A lone aspartate sits on a helix in a largely hydrophobic patch of ExeA, a predicted ATPase of the type II secretory pathway. The binder directed at this patch is an antibody Fv. All structures here, and every gain or loss in binding, come from computation and have not been checked by experiment.

Target: MLIGEVAIYDFINATSEMASRFDLIAVPRWQYDETYLMLLDSLEAALPLARSSDLSNQPLARLIYSLSEGLIGEIVAIVTKAAVAATRSGSERITKATLDELRHVPISQRRNSALRESLL

Starting Fv: VH: EVQLVESGGGLVQPGGSLRLSCAASGFTLIFMEMNWVRQAPGKGLEWVGEIESIFLGSTTHYAESVKGRFTISRDDSKNSLYLQMNSLKTEDTAVYYCARLFIPRGSGSGRKVTLDPWGQGTTVTVSS VL: DIVMTQTPLSLSVTPGQPASISCKSSQSLLDSKGNTYLNWVLQKPGQSPQRLIYEVSNRFSGVPDRFSGSGSGTDFTLKISRVEAEDVGVYYCMQLLELITFGQGTKLEIK

A model of the two together, with the target as the first chain:
């Protein structure tokens, strides 16, 4: 086992610090390509879930991309929320149903988002 | 195209220091586990150390032979990996490679599967 | 650390003939989910190492089907069914269950 088990609290803290750094680092919108899929694989490796979710495979990879619009902060937020849900339900795996139940609204579809306006 | 290019090798005396660089292109380095591997002249491959992705807190681990003397770091603004080598010994003479941990699509494991790509290597010679 | 032991350390083969390389680990490379973290890597003369086989028996894209891997637990084998000139180099087994370690390498030459 090359990666030790990470508690859900440790994961949340790490991603919260990372989100703050993303605001300081100008990270361009990701394209749907091999690099994006590798990002999902790297993020999945950090998840404190007992079962593999295969985030980089269909349908999850495309669904996460649609919801996040390629924005790294949104990608991490969606996956983090899904991981918390999978932990709380006991399923220990992110599925399409897990993502659908988040009811995440893509940034371009939010009514008065300052970030939405900067993206349009 | 994913690519790694090492630099900074050279001739140094025992007890000296040297910093190696590894420039990454085609991917964002901080989101991946990165490794250093060395190969002494006429010898096999020896793992030197790793730095985990930012998602795992960028934790480092080292081979016993270099622990306390070598430090792995990275600079996300330059998309570069570094190996700081201090208190160098003649047995540290080697070609040094950086390599990315790669997980093939559809593997099913979702965990560490191989090192790919590897850089071309940079040569360090520790000699009086 | 997990020690990886390869045999033979050198192998000279007539073109078209098979080759077989053994790798033994000091402990099982099987994890609790049933994955076995044993890979094979090839270093051709003057080149950086390159991926060959992952998880015992799975060839990476572009690796000819004359390469096959087998084994379980602590005992693993790489076979080349018909050696070709382009196969010369040093073959390493490596484990990724823990901190990465390599076998000593097996140098394959054409005689």
């Amino acid at each position: 086992m090359l990666i030790g088990e990470v508690a859900i609290y440790d994961f949340i803290n790490a991603t919260s610090e990372m989100a703050s750094r993303f605001d300081l680092i100008a990270v361009p919108r990701w394209q749907y390509d091999e690099t994006y899929l590798m990002l999902l694989d790297s993020l999945e490796a950090a998840l404190p879930l007992a079962r593999s979710s295969d985030l980089s495979n269909q349908p999850l990879a495309r669904l996460i991309y649609s919801l996040s619009e390629g924005l790294i902060g949104e990608i991490v937020a969606i996956v983090t929320k899904a991981a918390v849900a999978a932990t709380r339900s006991g399923s220990e795996r992110i599925t399409k149903a897990t993502l659908d139940e988040l009811r995440h609204v893509p940034i371009s579809q939010r009514r008065n988002s300052a970030l939405r306006e900067s993206l349009l | 195209e994913v690519q790694l290019v090492e630099s900074g090798g050279g001739l140094v005396q025992p007890g000296g220091s040297l910093r190696l660089s590894c420039a990454a292109s085609g991917f964002t380095l901080i989101f991946m586990e990165m490794n250093w591997v060395r190969q002494a002249p006429g010898k096999g491959l020896e793992w030197v150390g790793e730095i985990e992705s930012i998602f795992l807190g960028s934790t480092t681990h080292y081979a016993e032979s270099v622990k306390g003397r070598f430090t792995i770091s990275r600079d996300d603004s330059k998309n570069s990996l570094y190996l700081q080598m201090n208190s160098l010994k003649t047995e540290d003479t080697a070609v040094y490679y950086c390599a990315r941990l790669f997980i093939p699509r559809g593997s099913g494991s979702g965990r560490k599967v191989t090192l790919d790509p590897w850089g071309q290597g940079t040569t360090v010679t520790v000699s009086s | 650390d997990i020690v990886m032991t390869q045999t033979p350390l050198s192998l000279s083969v007539t073109p078209g003939q098979p080759a077989s390389i053994s790798c033994k680990s000091s402990q099982s490379l099987l994890d609790s989910k049933g994955n076995t973290y044993l890979n094979w890597v090839l270093q051709k003369p003057g080149q950086s190492p390159q991926r060959l086989i992952y998880e015992v028996s799975n060839r990476f894209s572009g690796v000819p089907d004359r390469f096959s891997g087998s084994g379980s637990g602590t005992d693993f084998t790489l076979k080349i069914s018909r050696v070709e000139a382009e196969d010369v180099g040093v073959y390493y087994c490596m484990q990724l269950l823990e901190l990465i370690t390599f076998g000593q390498g097996t140098k394959l030459e054409i005689k």

Numbering is sequential along each chain. The starting contacts come from the heavy chain: CDR-H1 and CDR-H2 cover the hydrophobic patch, CDR-H3 reaches the target's aspartate, D41, and framework D76 pairs with target R21. Each round mutates the template, meaning the best design so far.

## Round 1: heavy R105→V

Heavy R105 in CDR-H3 lies against target L37 and forms a salt bridge with D41. Valine is predicted to impair binding severely. The variant has no reliable pose, plausibly because a short, neutral side chain cannot replace the charge pair.

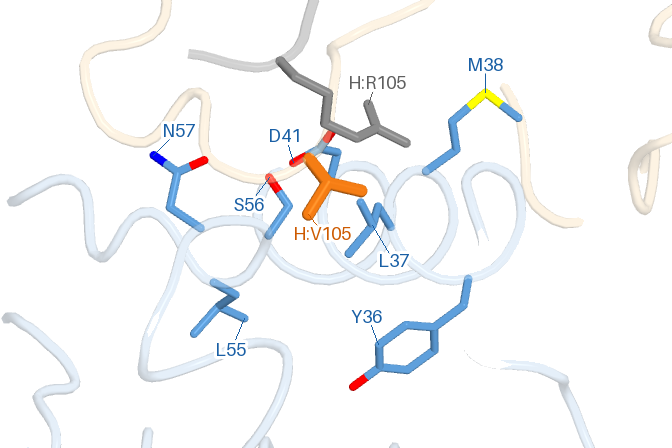
Heavy R105→V is laid onto the template's pose, with the old side chain gray, the new one orange and target residues, including L37 and D41, blue. Here and below, any dashes link polar atoms that lie close in one sampled model; the text goes by what most predictions agree on, which may be fewer bonds.

## Round 2: heavy R100→E

Heavy R100, at the base of CDR-H3, touches target M38. With glutamate, the Fv is expected to be a much weaker binder. Its placement becomes uncertain, perhaps because a negative charge is unwelcome in a loop facing target D41.

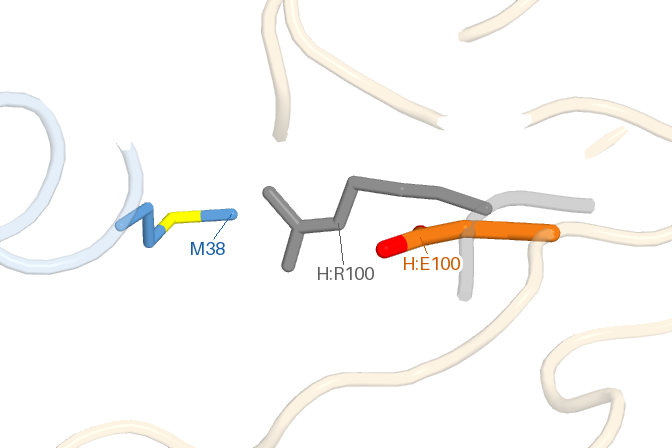
Heavy R100→E is shown with target M38.

## Round 3: heavy R105→L

Leucine replaces the arginine that meets target L37 and D41. The modelled interface deteriorates sharply, and no dependable pose emerges. Leucine could suit L37, but it offers the aspartate no partner.

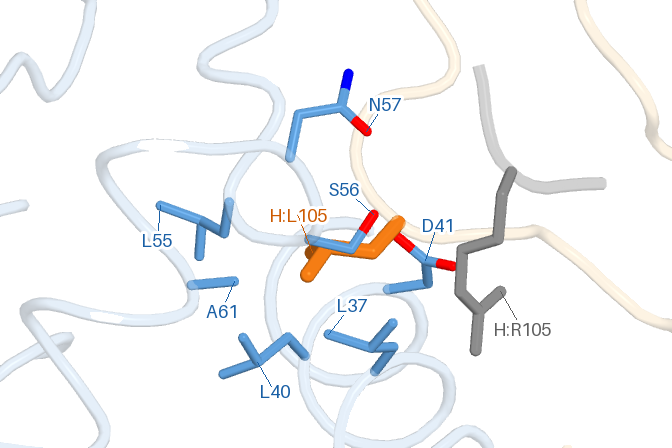
Heavy R105→L is overlaid on the template's pose beside target L37, L40 and D41.

## Round 4: heavy F55→A

The ring of heavy F55 in CDR-H2 nestles among target M18, L39, S42 and L43. Alanine is predicted to diminish binding. The pose is unresolved, and a methyl group probably leaves too much of this hollow empty.

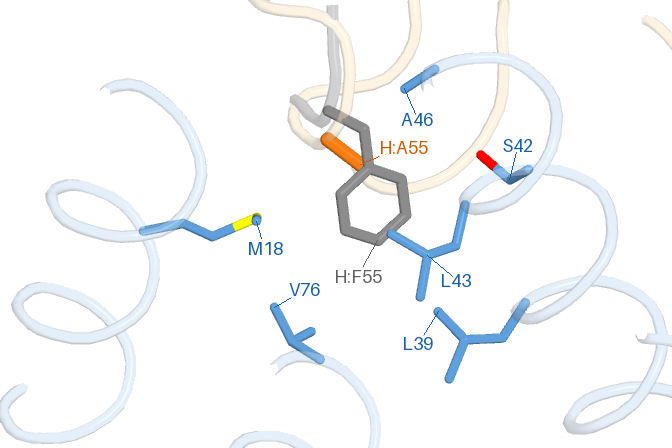
Heavy F55→A is superimposed on the template's pose among target M18, L39, S42 and L43.

## Round 5: heavy M32→V

Heavy M32 in CDR-H1 rests on target M38. The valine variant is expected to be a weaker binder. Valine only grazes target S42, and neighbouring heavy F31 loses its backbone hydrogen bond to that serine. The shorter, branched side chain seems to miss M38 and disturb the loop's seating.

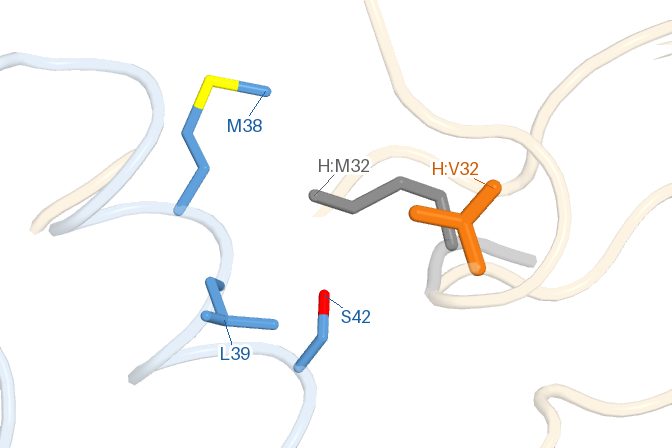
Heavy M32→V appears with target M38, L39 and S42.

## Round 6: heavy F31→M

Heavy F31 in CDR-H1 contacts target F22, W30, L39 and I72 while its backbone bonds to S42. Methionine is predicted to diminish binding greatly. No trustworthy pose remains, suggesting that a flexible chain substitutes poorly for a rigid hydrophobic shape.

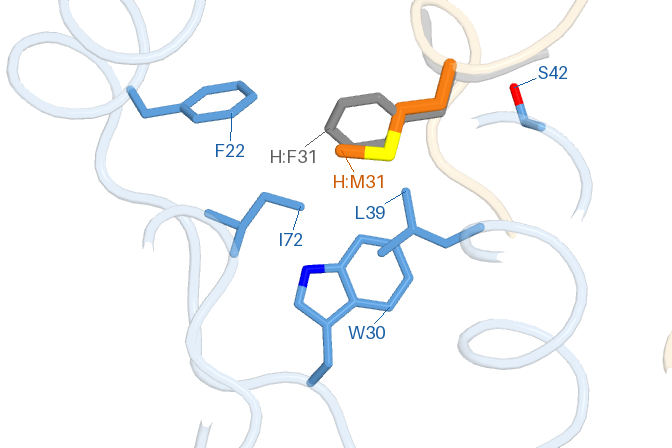
Heavy F31→M is laid onto the template's pose among target F22, W30, L39 and I72.

## Round 7: heavy F31→I

Isoleucine replaces the same ring in the cluster around target W30 and L39. Predicted binding is about unchanged, and the template keeps phenylalanine. Isoleucine retains L39 and the S42 hydrogen bond but gives up F22, W30 and I72, while heavy F102 leaves target M38. Its stiffer, branched shape may seat the backbone better than methionine does, though the contacts do not explain why the losses cost so little.

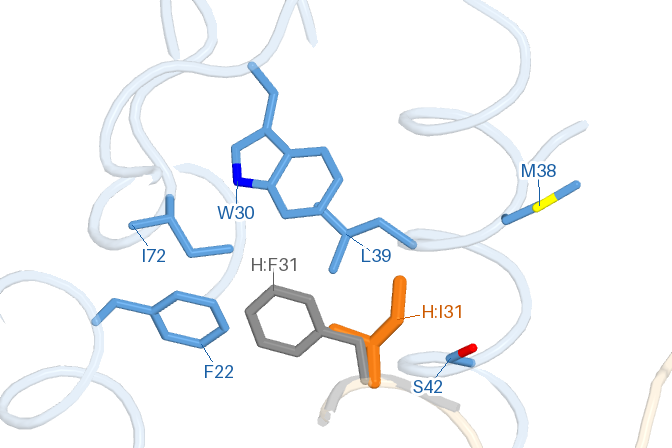
Heavy F31→I is shown with target F22, W30, L39, S42 and I72.

## Round 8: heavy S53→L

Heavy S53 in CDR-H2 just brushes target S42. With leucine, the modelled interface deteriorates. The Fv cannot be placed reliably, possibly because the added bulk crowds the loop against the helix.

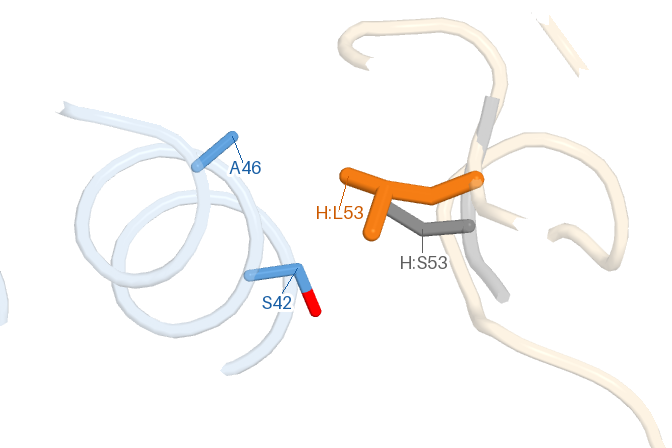
Heavy S53→L appears beside target S42 and A46.

## Round 9: heavy R111→Y

Heavy R111 in CDR-H3 makes no consistent contact with the target. Tyrosine is predicted to impair binding markedly, leaving no settled pose. The template's contacts do not explain this, although the arginine's charge may help draw the loop toward target D41.

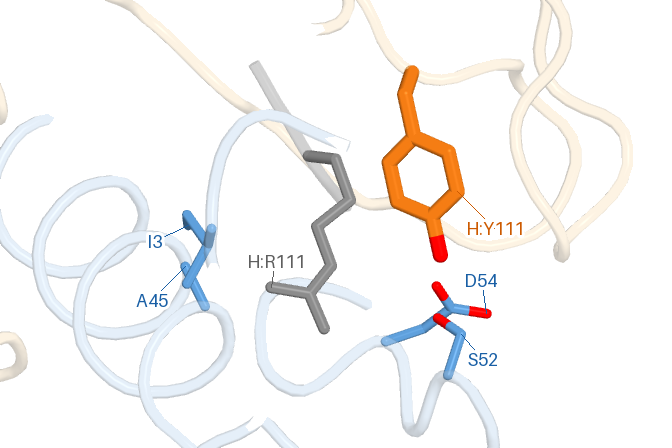
Heavy R111→Y is overlaid on the template's pose near target A45, S52 and D54.

## Round 10: heavy R105→W

This mutation puts a large aromatic where arginine meets target L37 and D41. The result is expected to be a far weaker binder, and its pose is uncertain. Size apparently cannot make up for lost charge.

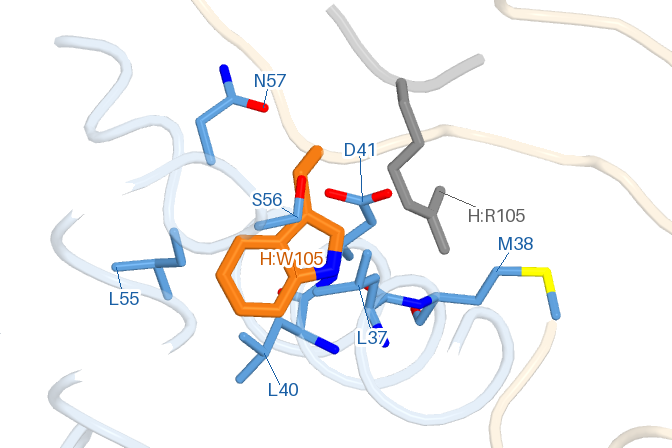
Heavy R105→W is superimposed on the template's pose by target L37, M38 and D41.

## Round 11: heavy R105→M

Methionine offers a long, flexible chain like that of the arginine spanning target L37 and D41. The modelled interface deteriorates badly, with no clear placement. Since valine, leucine and tryptophan fare likewise, the salt bridge is probably what this template needs here.

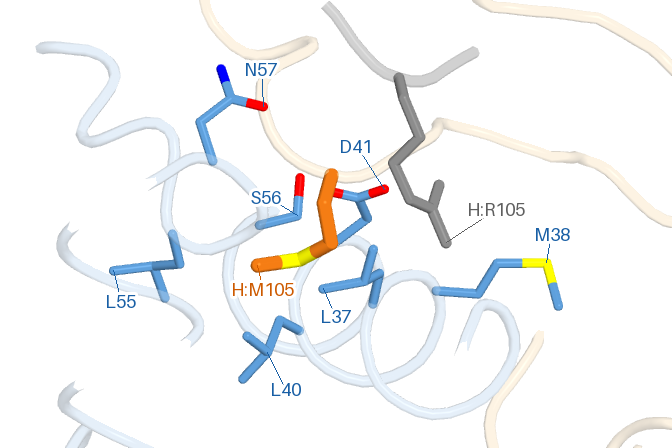
Heavy R105→M is laid onto the template's pose next to target L37, M38 and D41.

## Round 12: heavy F55→L

Leucine takes the place of the ring lodged among target M18, L39, S42 and L43. It is predicted to diminish binding steeply, and no reliable pose is found. Together with alanine, this suggests that the hollow prefers a broad aromatic face. Why leucine fares worse than alanine is unclear.

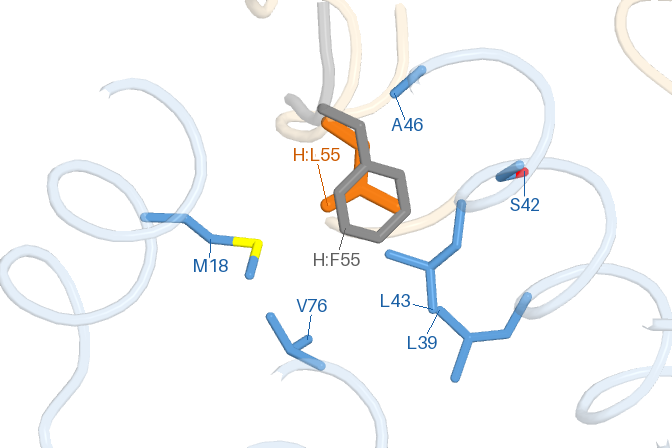
Heavy F55→L is shown among target M18, L39, S42 and L43.

## Round 13: heavy L56→F

Heavy L56 in CDR-H2 leans on target A46. The phenylalanine variant is expected to be a much weaker binder. Its pose is undefined, perhaps because the ring is too bulky for such a close approach to the helix.

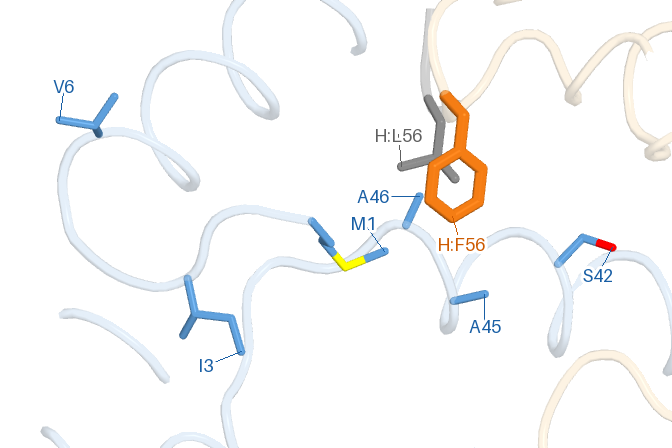
Heavy L56→F appears with target S42, A45 and A46.

## Round 14: heavy F102→P

Heavy F102 in CDR-H3 lies against target M38. Proline is predicted to boost binding greatly, and this variant becomes the template. Proline keeps the M38 contact, but the pose shifts: heavy L56 gains target A45, and heavy R111 forms a salt bridge with D41. Proline restricts the backbone, so the benefit likely comes from a loop shape that positions other residues better.

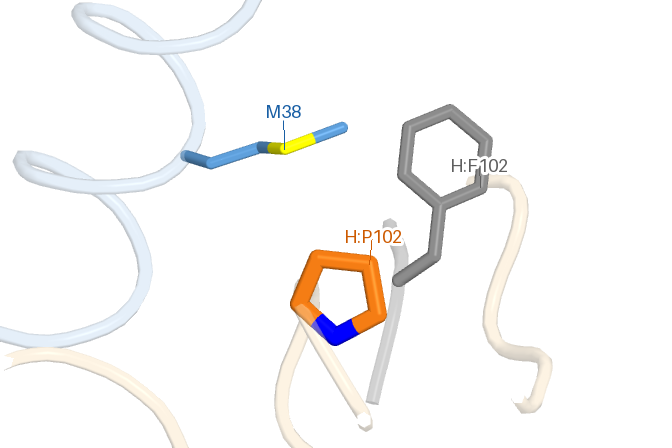
Heavy F102→P is shown by target M38, with the old binder laid onto the new pose.

## Round 15: heavy I103→L

In the shifted template, heavy I103 in CDR-H3 only skims target D41. With leucine, the modelled interface improves, and the mutation is carried forward. Leucine sits against D41, although heavy L56 loses target A45. Moving the branch point away from the backbone may let the side chain fit the helix more closely.

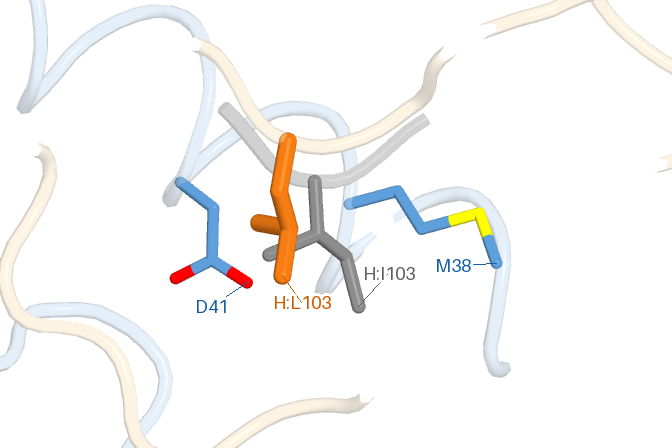
Heavy I103→L appears beside target M38 and D41.

## Round 16: heavy R105→G

Heavy R105 has no lasting target contact in the current template. Glycine is predicted to impair binding, so arginine stays. Glycine faintly touches target D41 and E44, heavy L103 gains target A45, and heavy S107 makes a backbone hydrogen bond to target S52. These gains do not explain the decline, which may reflect a looser loop or less positive charge near D41.

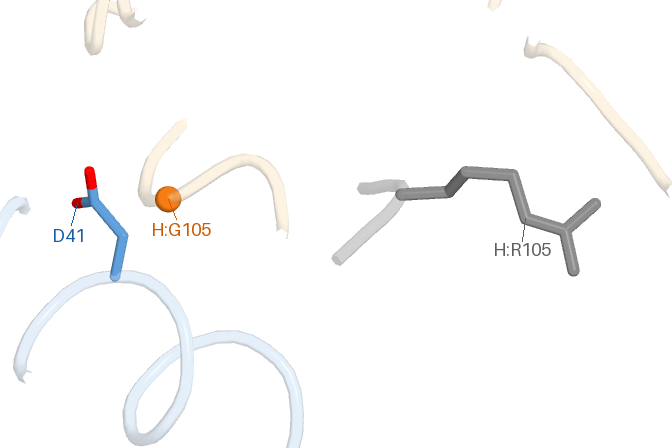
Heavy R105→G is shown near target D41, with the old binder laid onto the new pose.

## The resulting design

The best design overall carries heavy F102→P/I103→L and an unchanged light chain. It is expected to be a much stronger binder than the starting Fv, and its interface is modelled with confidence.

Final Fv: VH: EVQLVESGGGLVQPGGSLRLSCAASGFTLIFMEMNWVRQAPGKGLEWVGEIESIFLGSTTHYAESVKGRFTISRDDSKNSLYLQMNSLKTEDTAVYYCARLPLPRGSGSGRKVTLDPWGQGTTVTVSS VL: DIVMTQTPLSLSVTPGQPASISCKSSQSLLDSKGNTYLNWVLQKPGQSPQRLIYEVSNRFSGVPDRFSGSGSGTDFTLKISRVEAEDVGVYYCMQLLELITFGQGTKLEIK

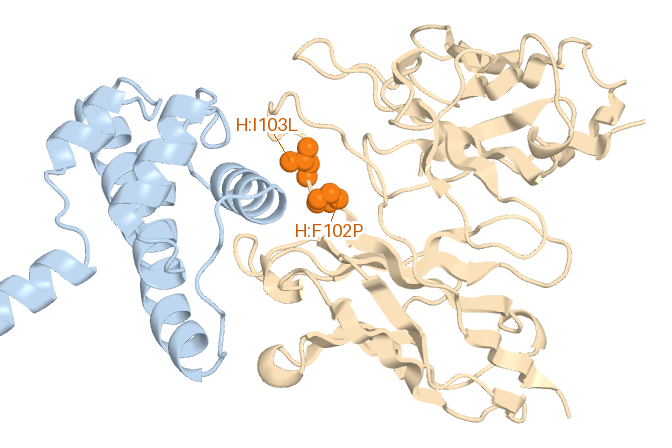
The whole complex shows the target in pale blue and the binder in pale orange, with heavy F102→P/I103→L as orange spheres.

## What the site favors

The predictions favor hydrophobic anchors from CDR-H1 and CDR-H2. Heavy F55 is best left as phenylalanine against target M18, L39, L43 and V76. Heavy F31 fills the cluster around target F22 and W30 and bonds through its backbone to S42; isoleucine is tolerated there, whereas methionine is not. Around these anchors, heavy T28 covers target W30, heavy M32 covers M38, heavy I54 covers M18 and heavy L56 covers A46.

In CDR-H3, the predictions favor proline at heavy 102 against target M38, leucine at heavy 103 against D41, and positive charge around that aspartate. Heavy R105 supplies the salt bridge in the starting pose and heavy R111 in the final one, yet both appear to matter even without a steady contact. The changes to avoid, by these predictions, are neutralizing either arginine, reversing the charge at heavy 100, shrinking heavy 32 or 55, and enlarging heavy 53 or 56.